Q: The target is ribosome-binding factor A from a Tissierellia bacterium.

Target sequence: MSDKRIRRIAEEIKKTVSSLILKDLKDPRIDQMASITHVEVSRDYSIAKIYVSTFDQDLMEGTVDGLNSAKGFIKRELSKDLKLRIMPDLIFLSDDSIAKSFELYDILNKVQKEEK

Starting nanobody, numbered sequentially: QVQLVETGGGLVQAGGSLRLSCAASGRTFSIDYVAWFRQAPGTEREFVALINLGGNAKYADSVKGRFVISRDNDKNMAYLQMNSLKSEDTAIYYCGAVVGRSGYGYDDSRGYDYWGQGTQVTVSS

All structures and binding outcomes here are predictions from modelled complexes, not measurements.

What does D32Y in the binder's CDR1 do?

A: Predicted affinity increases. Neither side chain holds a steady contact, but binder L50 gains packing on target F55, and binder L53 gains packing and a backbone hydrogen bond with target S35. The benefit may be indirect. This becomes the running best.

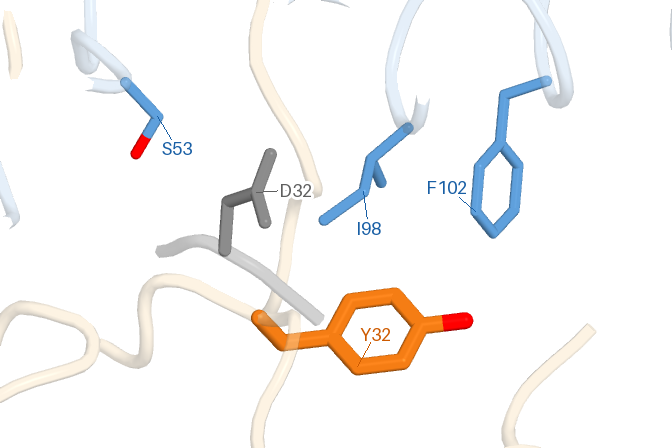
D32Y near target S53, I98 and F102, with the old side chain gray, the new one orange and target residues blue. Dashes in these pictures mark polar contacts in a single prediction; only those that persist from model to model count as bonds in the text.

Q: What about S102E in CDR3?

A: Computed binding goes down sharply. The serine only grazes target D56 and Q57, and with glutamate no reliable pose emerges. A longer, negative side chain may be repelled by the target's nearby aspartates.

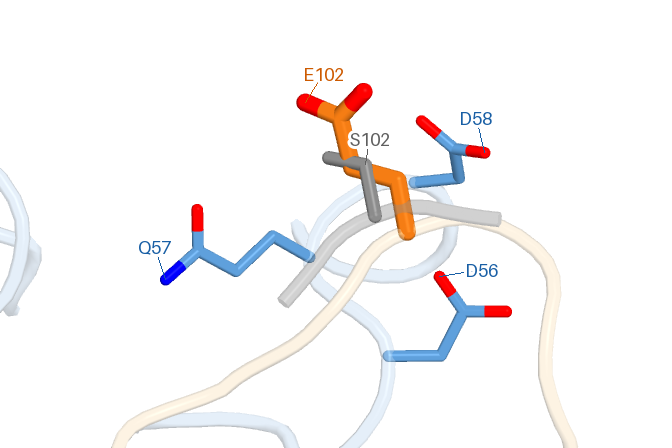
S102E beside target D56, Q57 and D58.

Q: And Y112F, in the same loop?

A: It comes out behind in the prediction. Both rings rest against target F55, so the contacts don't explain why losing the hydroxyl matters. Tyrosine stays.

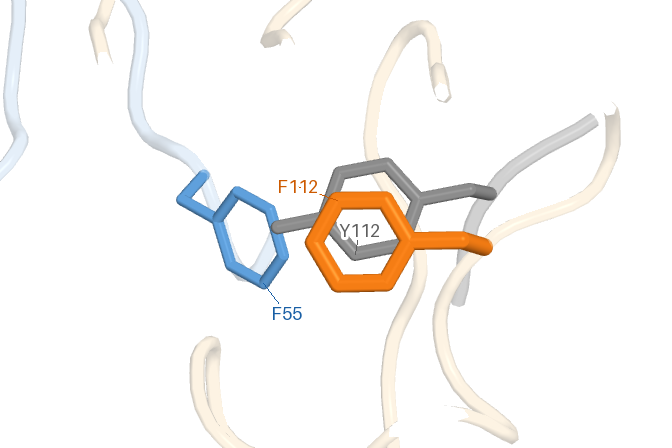
Y112F with target F55.

Q: How does N52H in CDR2 fare with V98K in CDR3?

A: The pair is computed to be highly unfavorable. Binder N52 hydrogen-bonds to target S35 and the backbone of M33 and A34, and packs on M33, while binder V98 lies against target F55. The variant has no dependable pose. Histidine could disrupt those bonds, or lysine could put charge against the ring; the trial cannot separate them.

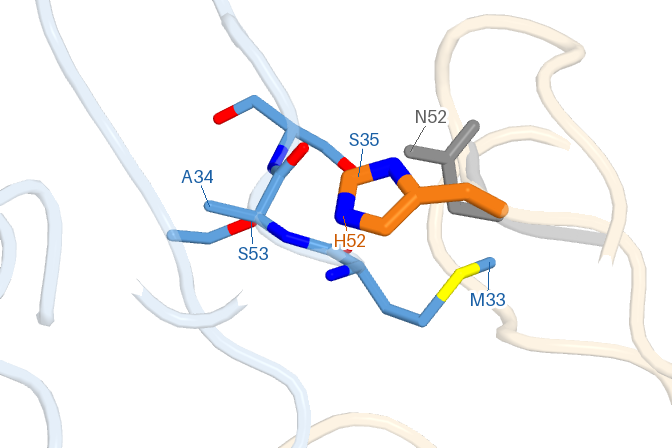
N52H overlaid on the earlier pose, with target M33, A34, S35 and S53.

Q: What happens with N52S and L53V, both in CDR2?

A: Predicted affinity decreases greatly, and the binder cannot be placed with confidence. Serine may be too short for asparagine's hydrogen bonds, while valine could disturb the packing and backbone bond that L53 makes with target S35.

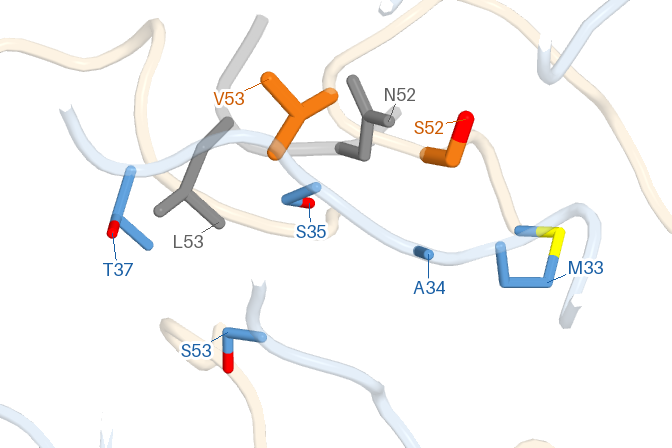
N52S and L53V near target M33, A34, S35, T37 and S53.

Q: And N52Q with G105S in CDR3?

A: The modelled interaction gets much weaker, without a trustworthy pose. Glutamine keeps the amide, but its extra carbon may misalign it. Binder G105 only brushes target F55, though serine there could alter the loop's shape.

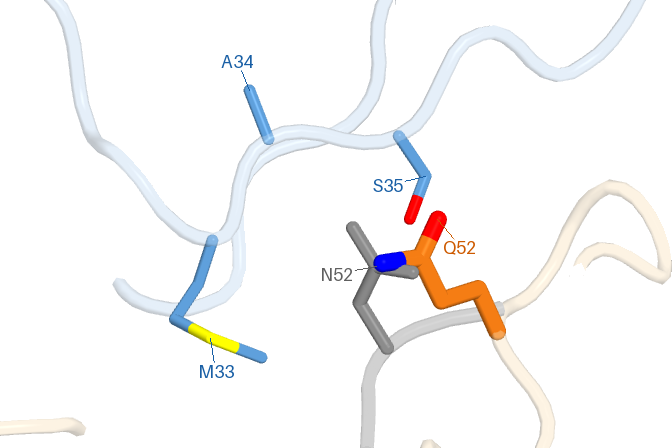
N52Q with target M33, A34 and S35.

Q: What do Y33F in CDR1 and G54N in CDR2 do together?

A: Computed binding goes up substantially. Phenylalanine keeps the packing on target T54 and F55 but gives up tyrosine's hydrogen bonds to target S35 and the backbone of M33 and F55. Binder L50 also loses contact with F55.

Where glycine hardly reached the target, asparagine packs on S18, S35 and I36 and hydrogen-bonds to the I36 backbone. Filling that space plausibly helps, but neither replacement is tested alone. Both join D32Y in the running best.

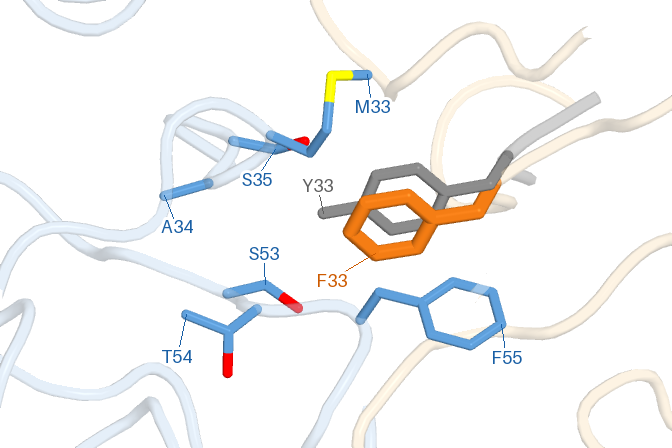
Y33F among target M33, A34, S35, S53, T54 and F55.

Q: How about N52F with A57I, in CDR2?

A: This variant falls far behind in the prediction and has no convincing pose. Phenylalanine cannot make asparagine's side-chain hydrogen bonds, and isoleucine adds bulk where alanine just skims target M33. Every variant replacing N52 fares badly, suggesting a precise fit, although each carries a second change.

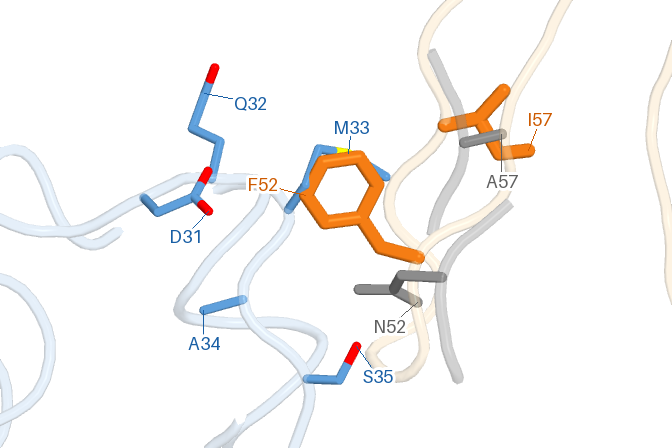
N52F and A57I overlaid on the earlier pose, near target D31, Q32, M33, A34 and S35.

Q: What does G105P do in CDR3?

A: Predicted affinity decreases. Proline, like glycine, makes only glancing contact with target F55, so the contacts offer no explanation. Its rigid backbone may suit the loop less well.

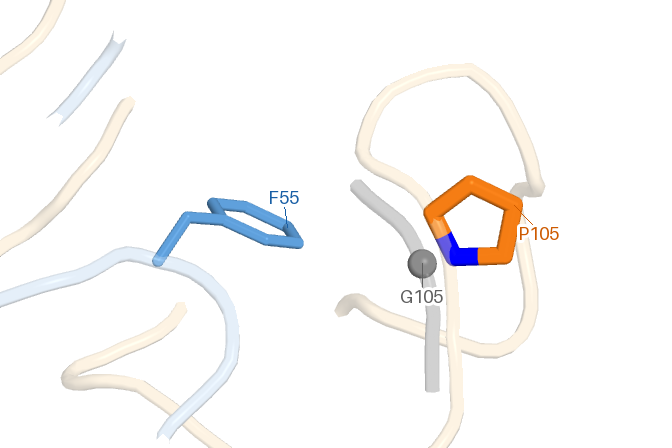
G105P near target F55.

Q: And N54D in CDR2?

A: The modelled interaction gets considerably weaker. Aspartate keeps the packing on target S18 and S35 and the bond to the I36 backbone, but loses packing on I36. A new hydrogen bond to S18 and contact between binder R101 and target A99 do not compensate. Partly burying a negative charge may be the cost.

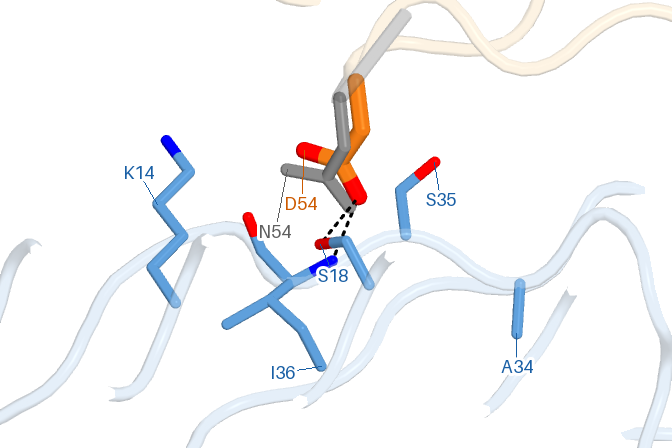
N54D among target K14, S18, A34, S35 and I36.

Q: What about L50T in CDR2 with G111A in CDR3?

A: Computed binding is essentially unchanged. Threonine packs on target M33 as leucine does, and alanine turns a faint touch on target F55 into packing. Binder F33 and Y106 gain contact with M33 while binder K58 loses it, and binder S102 gains a hydrogen bond to target D58. Added contacts need not bring a gain, and neither replacement is kept.

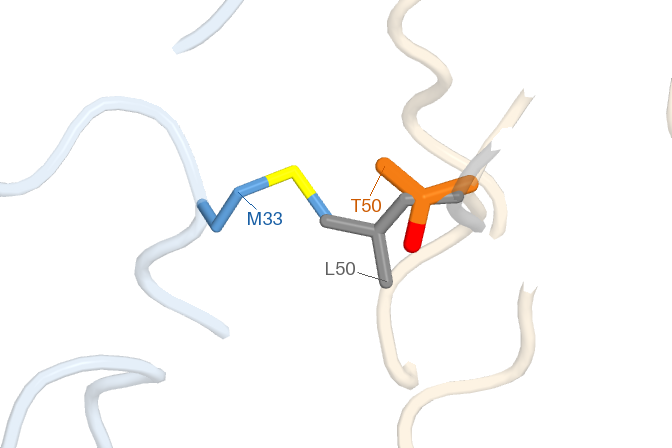
L50T beside target M33.

Q: How does N56I in CDR2 fare?

A: It is computed to be strongly unfavorable. Isoleucine still packs on target L22 but cannot make asparagine's hydrogen bond to the target S18 backbone. That loss probably outweighs the contacts gained between binder F33 and target M33, and between binder S102 and target D58.

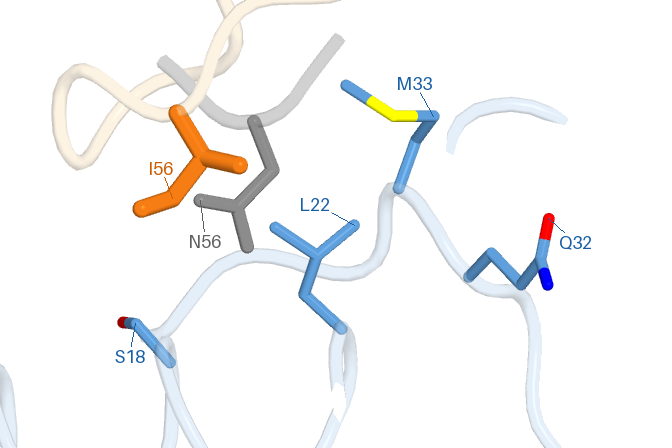
N56I near target S18, L22, Q32 and M33.

Q: And F33D in CDR1?

A: Predicted affinity decreases steeply. The ring that packs on target T54 and F55 is gone, and no credible pose is found. A small, charged side chain seems poorly suited to that largely nonpolar contact.

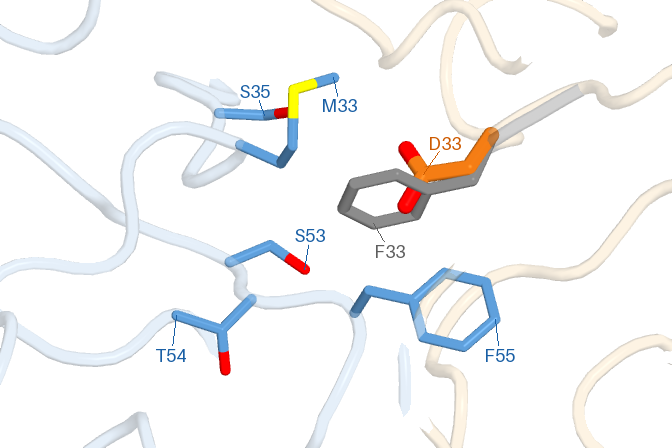
F33D overlaid on the earlier pose, with target M33, S35, S53, T54 and F55.

Q: What happens with L50M and N56Y in CDR2?

A: Computed binding goes down markedly. Methionine preserves the packing on target M33. Tyrosine lies against target S18 and L22 but lacks the bond to the S18 backbone. The resemblance to N56I points to that bond, though L50M may contribute.

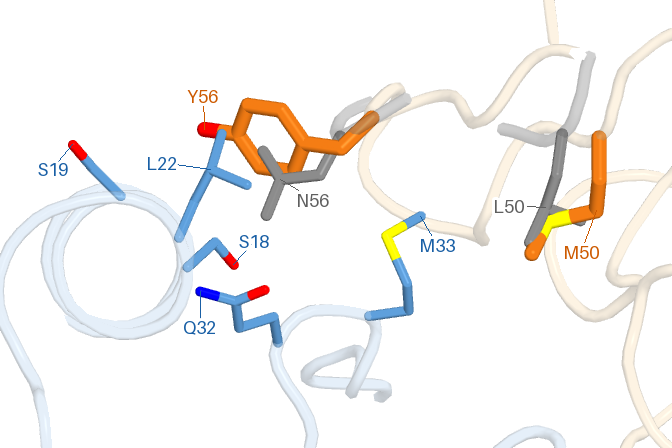
N56Y and L50M near target S18, S19, L22, Q32 and M33.

Q: What does V99T do in CDR3?

A: The modelled interaction stays about level. Valine packs on target F102, whereas the similarly shaped, more polar threonine only grazes target S53 and A99. The F102 contact appears dispensable, but the running best keeps valine.

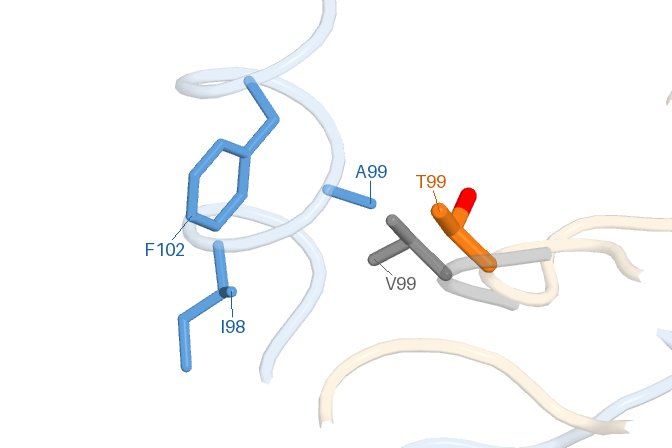
V99T near target I98, A99 and F102.

Q: And Y32W with F33V, in CDR1?

A: The pair comes out well behind in the prediction, and the binder adopts a different pose. Tryptophan, replacing a tyrosine without steady contacts, scarcely reaches target E103. Valine holds no steady contact where phenylalanine packed on target T54 and F55. As with F33D, losing the ring is a plausible cause, but tryptophan's part is unresolved.

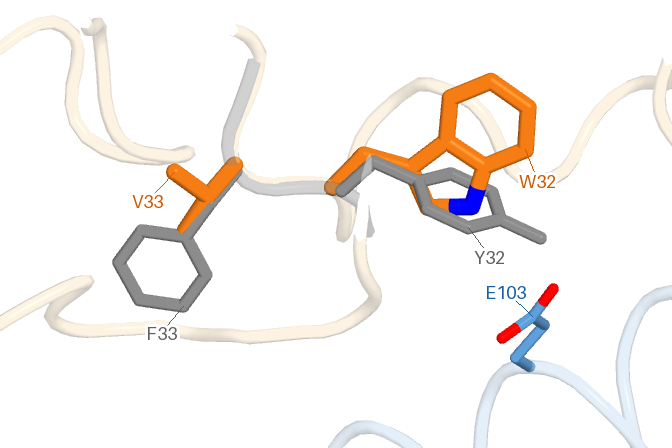
F33V and Y32W with target E103, the old binder overlaid on the new pose.

Q: Which design is best overall?

A: The one carrying D32Y, Y33F and G54N. Its predicted affinity is far above the starting design's, with moderate confidence in the modelled interface.

Its sequence: QVQLVETGGGLVQAGGSLRLSCAASGRTFSIYFVAWFRQAPGTEREFVALINLNGNAKYADSVKGRFVISRDNDKNMAYLQMNSLKSEDTAIYYCGAVVGRSGYGYDDSRGYDYWGQGTQVTVSS

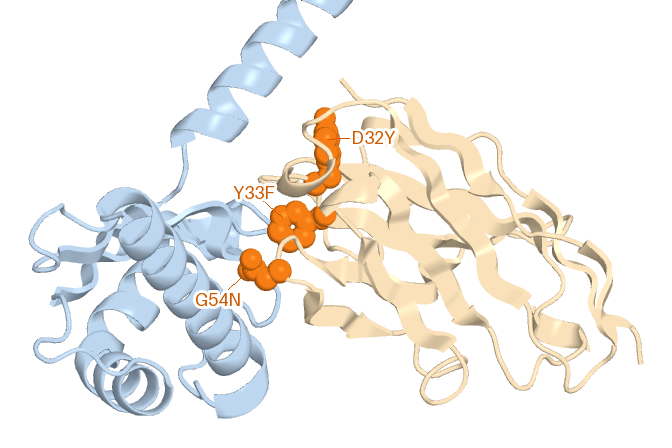
The final complex, target pale blue and binder pale orange, with side chains that differ from the start as orange spheres.

Q: What does this target want from a binder?

A: The predictions favor nonpolar packing around target F55, from binder F33, V98, Y106 and Y112, with an aromatic ring at 33 and tyrosine over phenylalanine at 112. Binder R101 and S102 add backbone hydrogen bonds along target T54, F55 and Q57.

In CDR2 they favor neutral asparagines at 52, 54 and 56, which bond to the target backbone at M33 and A34, at I36, and at S18, respectively. Binder L53 meets target S35, and L50 and K58 cover target M33. Tyrosine is preferred to aspartate at binder position 32, while positions 50, 99 and 111 appear to tolerate modest changes.

The predictions argue against acidic side chains at binder positions 33, 54 and 102, proline at 105, replacing N52, and trading the hydrogen bond of N56 for hydrophobic bulk.